Round-by-round notes on an antibody Fv against a DUF4830 domain-containing protein

The target is a DUF4830 domain-containing protein from Pseudomonadota, and the binder is an antibody Fv with a heavy chain (HC) and a light chain (LC).

Target sequence: MKYLVATLLLMLLTSCASLPSPQQAAAADYGSYPSNYEQVVKAYYDNTLKDPSSAQYRDIALPKQFWLGNRFTGAQYGYMVCVTLNAKNSYGAYIGFQTDGLLIRDGVVIQYVPKGDWFGKQMC

Starting parent sequence: VH: EVQLVESGGGLVQPDGSLRLSCAVSGYPNVNFLDLNWIRQTPGKGLEWVASVYVNGQKFYNPSVKGRITISRDGSKNTFYLQMNSLRAEDTAVYYCAKIENPGWTMALDVWGQGTLVTVSS VL: DIQLTQSPSSLSASVGDRVTITCRASKSISDDGINYLNWYQQKPGRAPKLLIYAASNLHSGVPSRFSGSGSGTHFTLTISSLQPEDFATYYCQQTYDIPLTFGQGTKVEIK

Co-folded model of the target and the binder:
């Protein structure tokens, strides 16, 4: 009994993950579909852009099941929304349209992928 | 444009405590940053100390576990390293560094200038 | 713990020389086609600067004379034509397992 508790605690301290296989990704829980994804996206940028009122949204794509993460946190599953927008920087100049990825889980943005690029893999 | 600035280093006695700060500028929301503390001694090179990830998970070098706590304050755009029960071997320059976002391989793409902690003998 | 051993510990070279630095891991740090090894440059009095991530990918803004290769337990950083600004210490880092570890460094001096 006491050795089971010690073994379980030791196993909980090891958190390294492999990349999800296609089978694992297909079976994963992605959370609820974010039907309000446009509101979630706009609220995200309202709270993160230097000048939110300057934001020009060209496209907010339909949510797609996706995952992101690293070896120690493991994969986090949700819905990726690719959003193309332009906004002013801290110098008051527009930087040009860019397509970012926002990973949404249960109505909350849990990851931000600037320019839609994850280590050379184009997500958006 | 992202910048990290450490502060809070200084001279401290053995068994003392110190809190280091890592202030972030040029990035609007530190809740989406993965951050590491790395320390360096003149003769011993670079040693990883602690990490905190976006999902709230924290990891510590076993050599400092139980004495050091990493944390994040999103309202102040600042990360902290609380160090307790300090020893002479904790004398080092302490850097904060962010992980390339999002970073499966966890490369450290932006580093602060470092802050010196000296534990008197 | 995964130990990283760099070779050589120091070297002197002339401007224009090809420089190769090796990093050997005490166990494989590759999985699923990903190499969990990064390279950093550190100049005196400065923080380290990322050069190469995942063994072979050049970080943004790093000159193309820098390249990386390797897998498993053996990795190399190459400077194809050494420039005066490349005088620095170079470190490899593994992110495969906790604790994260660095190599002991390779100091590159220009003759």
């Amino acid at each position: 009994m006491k050795y089971l508790v010690a073994t379980l605690l030791l196993m909980l301290l090891t958190s390294c993950a492999s990349l999800p296989s296609p089978q694992q990704a297909a079976a994963a829980d992605y959370g609820s579909y974010p039907s309000n994804y446009e509101q979630v996206v706009k609220a995200y940028y309202d709270n993160t852009l230097k000048d939110p009122s300057s934001a020009q949204y060209r496209d907010i794509a339909l949510p797609k099941q996706f995952w992101l993460g690293n070896r120690f946190t493991g994969a986090q599953y949700g819905y990726m929304v690719c959003v193309t927008l332009n906004a002013k920087n801290s110098y008051g100049a527009y930087i040009g349209f860019q397509t970012d990825g926002l990973l949404i889980r249960d109505g909350v943005v849990i990851q931000y992928v600037p320019k839609g690029d994850w280590f050379g893999k184009q997500m958006c | 444009e992202v910048q990290l600035v450490e502060s809070g280093g200084g001279l401290v006695q053995p068994d003392g405590s110190l809190r280091l700060s890592c202030a972030v500028s040029g990035y609007p929301n530190v809740n989406f940053l993965d951050l590491n503390w790395i320390r360096q001694t003149p003769g011993k090179g670079l040693e990883w100390v602690a990490s905190v990830y976006v999902n709230g998970q924290k990891f510590y070098n076993p050599s400092v576990k139980g004495r050091i706590t990493i944390s994040r304050d999103g309202s102040k755009n600042t990360f902290y390293l609380q160090m307790n029960s300090l020893r002479a071997e904790d004398t080092a320059v302490y850097y904060c560094a962010k992980i390339e976002n999002p970073g499966w391989t966890m490369a450290l793409d932006v580093w602060g200038q470092g802050t010196l902690v000296t534990v008197s003998s | 713990d995964i130990q990283l051993t760099q070779s050589p510990s120091s070297l002197s070279a002339s401007v224009g020389d090809r420089v190769t630095i090796t990093c050997r891991a005490s166990k494989s740090i590759s999985d699923d086609g990903i190499n969990y090894l990064n390279w950093y440059q550190q100049k005196p009095g400065r923080a380290p600067k990322l050069l190469i991530y995942a063994a072979s990918n050049l970080h943004s803004g790093v000159p193309s004379r820098f390249s990386g290769s390797g897998s498993g337990t053996h990795f190399t950083l190459t400077i194809s034509s050494l420039q005066p600004e490349d005088f620095a210490t170079y470190y490899c880092q593994q992110t495969y397992d906790i604790p994260l570890t660095f190599g002991q460094g390779t100091k590159v001096e220009i003759k």

Every structure and every binding outcome below is computed: a model generates each interface and its score serves as the prediction, with nothing measured. Residues are numbered sequentially along each chain, not by an antibody scheme.

Round 1 pairs HC p.Asp34Asn with LC p.Ile98Val. In the parent sequence, HC Asp34 in CDR-H1 only grazes target Asn70, while LC Ile98 in CDR-L3 rests against target Phe72. Scoring of the pair against the target places it level with the parent sequence, a predicted tie, so the parent sequence stays. Asn34 still makes only light contact, now with target Asn70 and Thr73, and Val98 keeps its place on Phe72. Valine is one carbon shorter than isoleucine but equally greasy, which probably explains why so little changes.

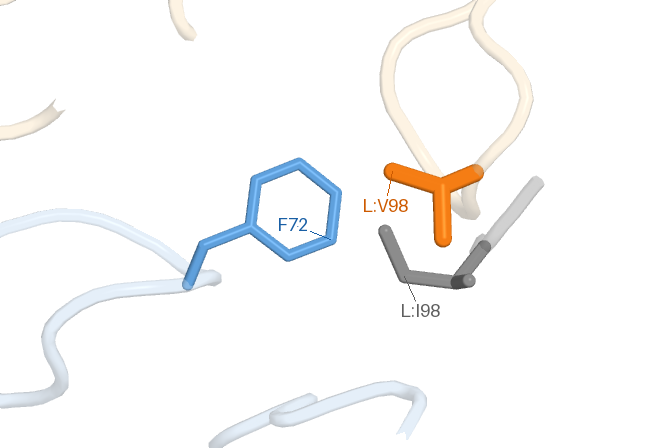
LC p.Ile98Val beside target Phe72, with the old side chain in gray, the new one in orange and the target's residues in blue. These views use one predicted model apiece and draw its polar contacts as dashes; only those that persist from model to model count as bonds in the text.

Round 2 brings HC p.Phe32His and HC p.Thr105Ile. Phe32, in CDR-H1, packs against target Tyr44, Val109 and Ile110; Thr105, in CDR-H3, makes only slight contact with target Phe119. The complex between the target and this variant is predicted to bind more tightly than the parent sequence, and the variant becomes the new parent. His32 now hydrogen-bonds to target Tyr44 and to the backbone of target Val109, while still packing on Tyr44, Val109 and Gln111. Ile105 settles onto Phe119. A likely reason is that histidine adds polar bonds without giving up its ring, and isoleucine offers Phe119 a greasier partner; the round cannot divide the credit between them.

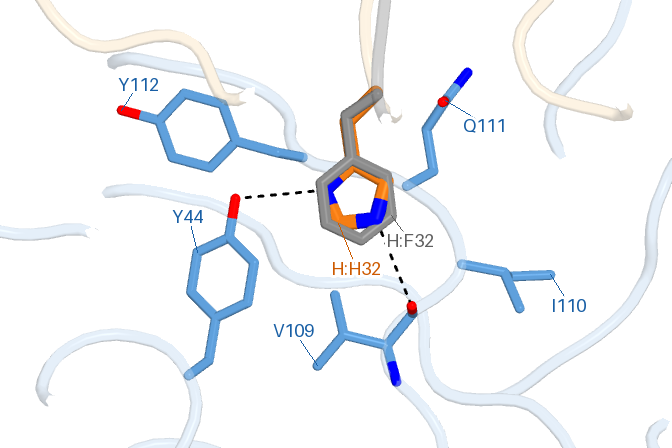
HC p.Phe32His near target Tyr44, Val109, Ile110, Gln111 and Tyr112.

Round 3 tries HC p.Asn55Leu with LC p.Ile34Met. Asn55, in CDR-H2, lies against target Thr73, and Ile34, in CDR-L1, against target Leu19. For this pair, the model expects binding to hold, so the parent sequence is unchanged. Leu55 moves its contact from Thr73 to target Gln76, and Met34 remains on Leu19. One greasy side chain replaces another at LC position 34, and at HC position 55 one modest contact is exchanged for another, which fits a level result.

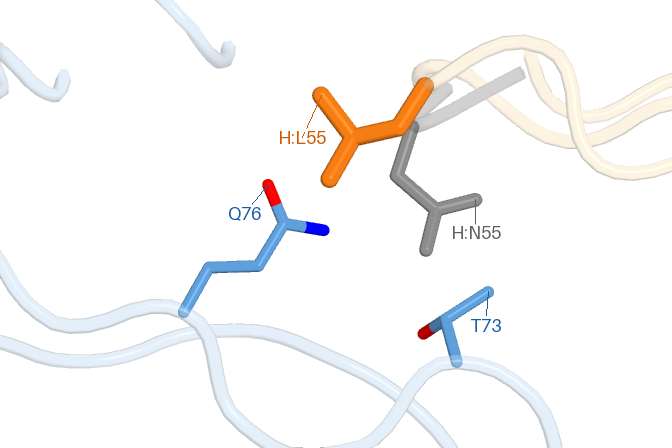
HC p.Asn55Leu near target Thr73 and Gln76.

Round 4 returns to CDR-H1 with HC p.His32Thr, alongside LC p.Tyr36Trp. His32 carries the hydrogen bonds to target Tyr44 and the Val109 backbone; LC Tyr36, in CDR-L1, packs on target Arg71. Scoring of the pair places it below the parent sequence, which is therefore kept; the predicted loss is plain. Thr32 merely grazes Tyr44, Val109, Ile110 and Gln111, with neither hydrogen bond retained, whereas Trp36 still covers Arg71. Threonine is probably too small to replace histidine here, though the tryptophan is not cleared of blame.

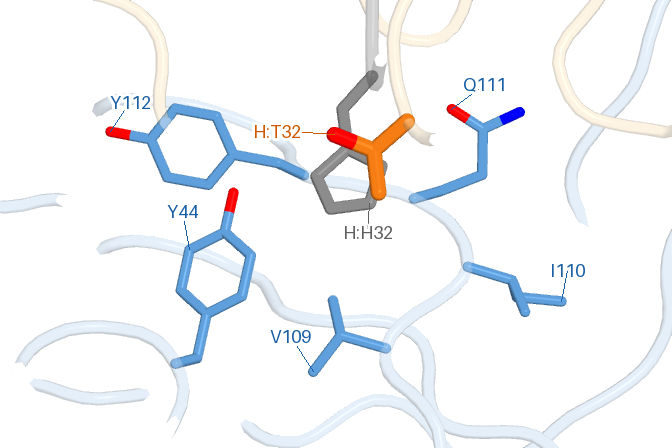
HC p.His32Thr near target Tyr44, Val109, Ile110, Gln111 and Tyr112.

Round 5 combines HC p.Ile105Pro with LC p.Ile34Met. Ile105 sits on target Phe119 and Ile34 on target Leu19. The complex with this variant is predicted to bind far less tightly than the parent sequence, which stays in place. The model offers no dependable placement for the variant, so there are no new contacts to read. Since the same methionine was part of a level pair in round 3, suspicion falls on the proline, whose rigid ring restricts the backbone and may disturb the CDR-H3 loop.

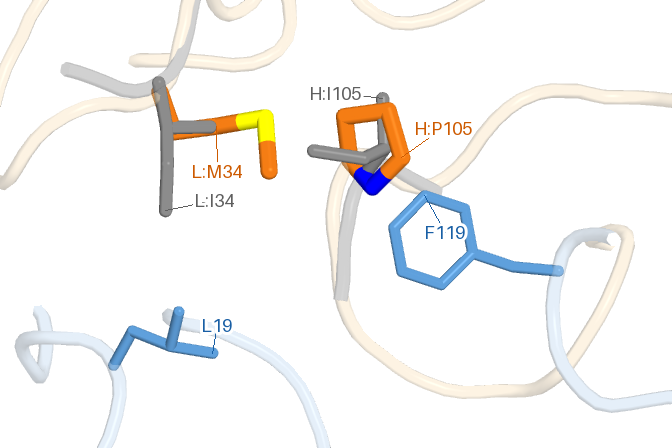
HC p.Ile105Pro and LC p.Ile34Met near target Phe119 and Leu19, with the variant laid onto the earlier design's pose.

Round 6 tests HC p.His32Asp with HC p.Phe59Met. His32 bonds to target Tyr44 and the Val109 backbone as before, and Phe59, in CDR-H2, packs on target Phe72. For this pair, the model expects binding to fall, and the parent sequence carries on. Asp32 keeps a hydrogen bond to Tyr44 but loses the packing around it and the bond to Val109. Met59 still lies on Phe72. Aspartate is smaller than histidine and has no ring, so it probably fills this spot less well; the methionine's share remains unknown.

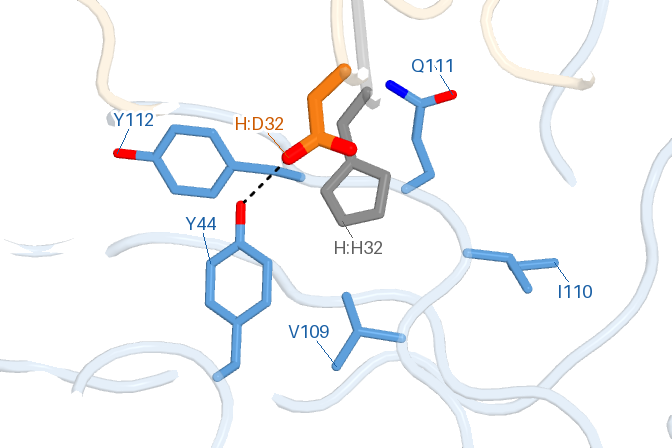
HC p.His32Asp near target Tyr44, Val109, Ile110, Gln111 and Tyr112.

Round 7 edits two heavy-chain tyrosines, with HC p.Tyr27Asp and HC p.Tyr53Ser. Tyr27, in CDR-H1, packs on target Tyr112; Tyr53, in CDR-H2, packs on target Asn70 and Thr73. Scoring of the double edit places it far below the parent sequence, so that predicted result leaves the parent as it was. No reliable pose comes back. Both edits remove a large aromatic ring from a contact, and one puts a charge in its place, which is a plausible cause; the two cannot be told apart.

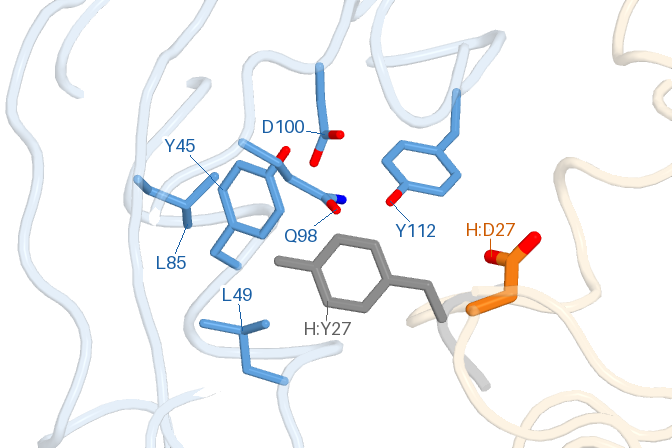
HC p.Tyr27Asp near target Tyr112, with Tyr45, Leu49, Leu85, Gln98 and Asp100 also drawn.

Round 8 joins HC p.Val54Ile to LC p.Asp31Trp. Val54, in CDR-H2, touches target Gln111, and Asp31, in CDR-L1, forms a salt bridge with target Arg71. The complex with this variant is predicted to bind less tightly than the parent sequence, which is retained. Ile54 shifts to target Gln76, and Trp31 packs on target Ser18. HC Asn101 gains a hydrogen bond to target Gln111, but this does not make up the difference. The lost charge pairing with Arg71 is the likeliest cost, although the shift at position 54 may contribute.

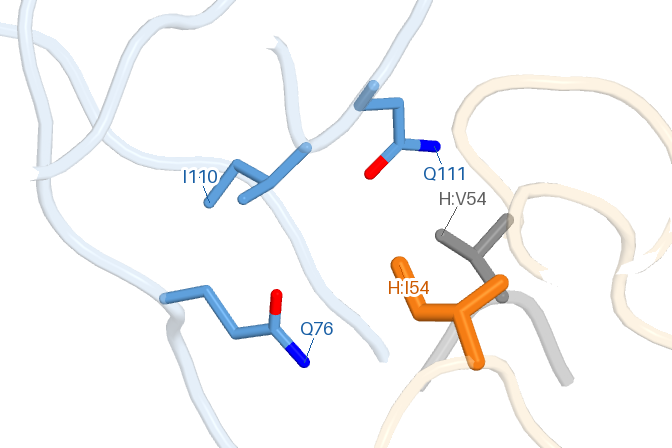
HC p.Val54Ile near target Gln76, Ile110 and Gln111.

Round 9 sets HC p.Ile105Leu beside LC p.Leu100Phe. Ile105 packs on target Phe119, and Leu100, in CDR-L3, on target Phe72. For this pair, the model expects binding to fall a long way, and the parent sequence remains. Again there is no trustworthy pose. Both edits are mild on paper, greasy for greasy, so the contacts do not explain a drop of this size, and neither edit can be singled out.

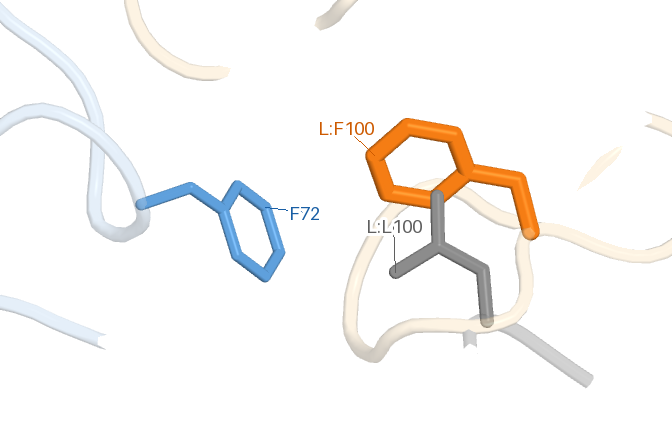
LC p.Leu100Phe near target Phe72.

Round 10 makes four edits at once: HC p.Asp34Gly, HC p.Gly103Leu, HC p.Ile105Leu and LC p.Tyr96Ala. Asp34 grazes target Asn70; Gly103, in CDR-H3, lightly meets Gly69, Asn70, Trp118 and Phe119 of the target; Ile105 packs on Phe119; and LC Tyr96, in CDR-L3, packs on target Arg71 while its backbone hydrogen-bonds there. Scoring places the set far below the parent sequence in predicted binding, so nothing is carried forward. The model cannot settle the variant on the target. Losing the Tyr96 ring over Arg71 and crowding the loop at Gly103 could both hurt, but four simultaneous edits isolate nothing.

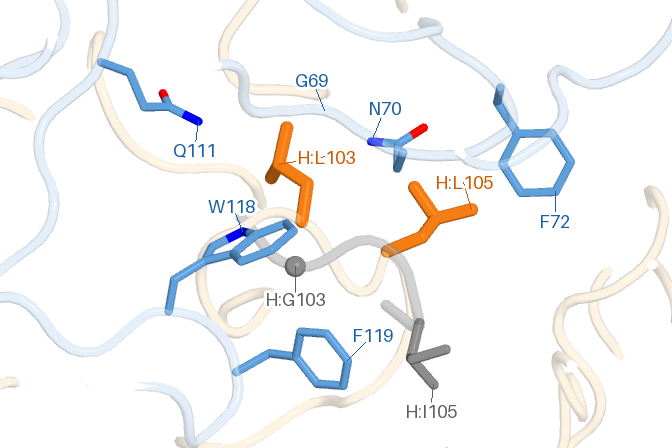
HC p.Gly103Leu and HC p.Ile105Leu near target Gly69, Asn70, Phe72, Gln111, Trp118 and Phe119, with the variant laid onto the earlier design's pose.

Round 11 stays in CDR-H3 with HC p.Ile99Leu and HC p.Met106Leu. Ile99 has no steady contact with the target, while Met106 packs on target Asn70 and Phe72. The complex with this variant is predicted to bind more tightly than the parent sequence, and it takes over as parent. Leu106 meets the same two residues as the methionine did. Elsewhere, LC Asp32 gains a hydrogen bond to the backbone of target Leu19 and packs on that residue. The contacts at the edited positions do not account for the gain; a better-settled loop is possible, but unproven.

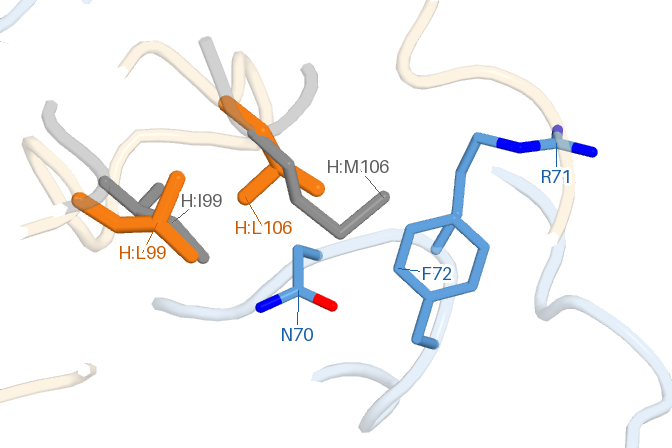
HC p.Met106Leu and HC p.Ile99Leu near target Asn70, Arg71 and Phe72.

Round 12 changes four light-chain residues: LC p.Asp31Thr, LC p.Asp32Tyr, LC p.Leu58Gln and LC p.Leu100Tyr. In this parent, Asp31 only brushes target Arg71, Asp32 bonds to the Leu19 backbone, Leu58 in CDR-L2 has no steady contact, and Leu100 packs on target Phe72. For this set, the model expects binding to fall sharply, and the parent sequence holds its place. No usable pose emerges. The loss of two acidic side chains, one of them close to positively charged Arg71, is a reasonable suspect, but no single edit can be blamed.

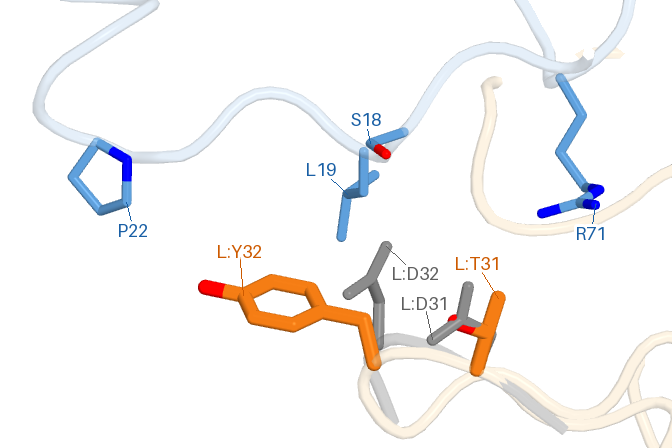
LC p.Asp32Tyr and LC p.Asp31Thr near target Ser18, Leu19, Pro22 and Arg71, with the variant laid onto the earlier design's pose.

Round 13 pairs LC p.Ile34Thr with LC p.Ser60Gly. Ile34 packs on target Leu19, and Ser60, in CDR-L2, slightly touches target Asp117. Scoring of the pair places it below the parent sequence, a plain predicted loss, and the parent is kept. Thr34 barely reaches Leu19, and Gly60 has no steady contact. HC Tyr27 also loses its hydrogen bond to the backbone of target Tyr112. Threonine is smaller and more polar than isoleucine, so it probably suits greasy Leu19 less well.

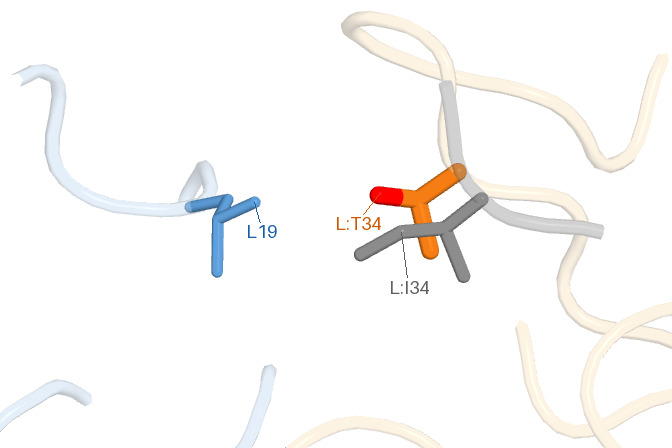
LC p.Ile34Thr near target Leu19.

Round 14 combines HC p.Asn29Ser, HC p.Leu33Met, HC p.Asn101Thr and LC p.Leu100Trp. Asn29, in CDR-H1, grazes target Tyr44; Leu33 has no steady contact; Asn101, in CDR-H3, hydrogen-bonds to target Gln111; and LC Leu100 packs on target Phe72. The complex with this variant is predicted to bind more tightly than the parent sequence, and it becomes the parent. Thr101 trades the bond to Gln111 for packing on target Val113 and Pro114, and Trp100 stays on Phe72. HC Trp104 leaves target Ala17, Ser18 and Leu19, hydrogen-bonds to the Phe119 backbone and packs on Gly120. The broad tryptophan ring probably suits Phe72, but the four edits share the credit.

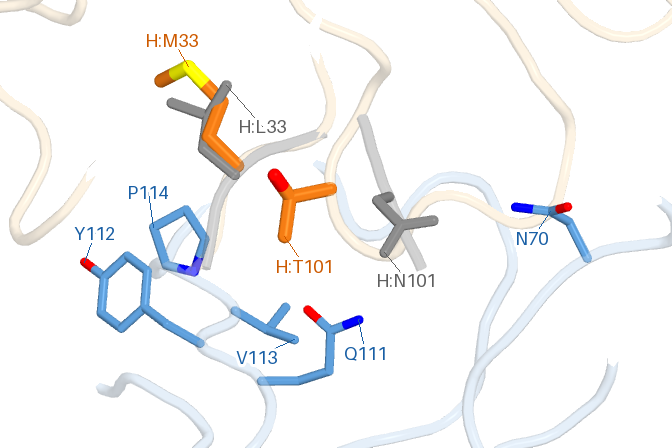
HC p.Asn101Thr and HC p.Leu33Met near target Asn70, Gln111, Tyr112, Val113 and Pro114.

The round 14 variant is the best overall, and its predicted binding is far better than that of the starting sequence.

Best sequence: VH: EVQLVESGGGLVQPDGSLRLSCAVSGYPSVNHMDLNWIRQTPGKGLEWVASVYVNGQKFYNPSVKGRITISRDGSKNTFYLQMNSLRAEDTAVYYCAKLETPGWILALDVWGQGTLVTVSS VL: DIQLTQSPSSLSASVGDRVTITCRASKSISDDGINYLNWYQQKPGRAPKLLIYAASNLHSGVPSRFSGSGSGTHFTLTISSLQPEDFATYYCQQTYDIPWTFGQGTKVEIK

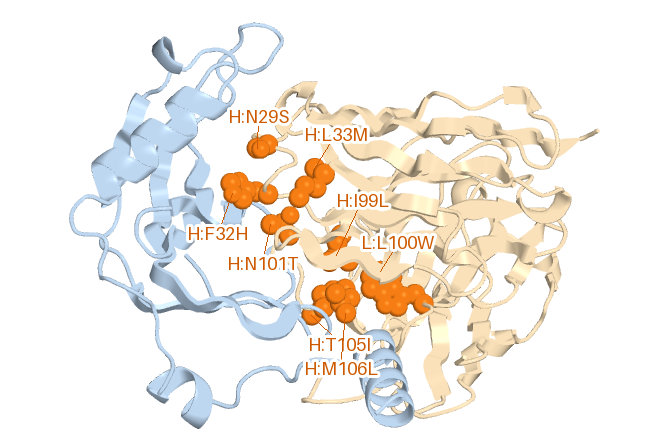
The whole final complex, with the target in pale blue, the binder in pale orange and the side chains that differ from the start as orange spheres.

Taken together, the predictions favor a binder that surrounds target Phe72 with greasy or aromatic side chains: HC Phe59 and Leu106, with LC Ile98 and Trp100. Not every ring is safe at LC position 100, since phenylalanine and tyrosine there both appear in sets that fall badly. Beside it, target Arg71 wants negative charge and aromatic cover, from LC Asp31 and Asp97 and from LC Tyr36 and Tyr96. Both replacements of Asp31 come in losing sets, so keeping it is the cautious choice.

At HC position 32, histidine looks best suited to target Tyr44 and Val109; threonine and aspartate each lose contacts and come in weaker pairs. HC Ile105 appears to suit target Phe119, and proline or leucine there is best avoided, though neither was tried alone. HC Tyr27 and Tyr53 seem worth keeping as aromatics. LC position 34 accepts isoleucine or methionine more readily than threonine. HC position 55 and the valine swap at LC position 98 look more forgiving.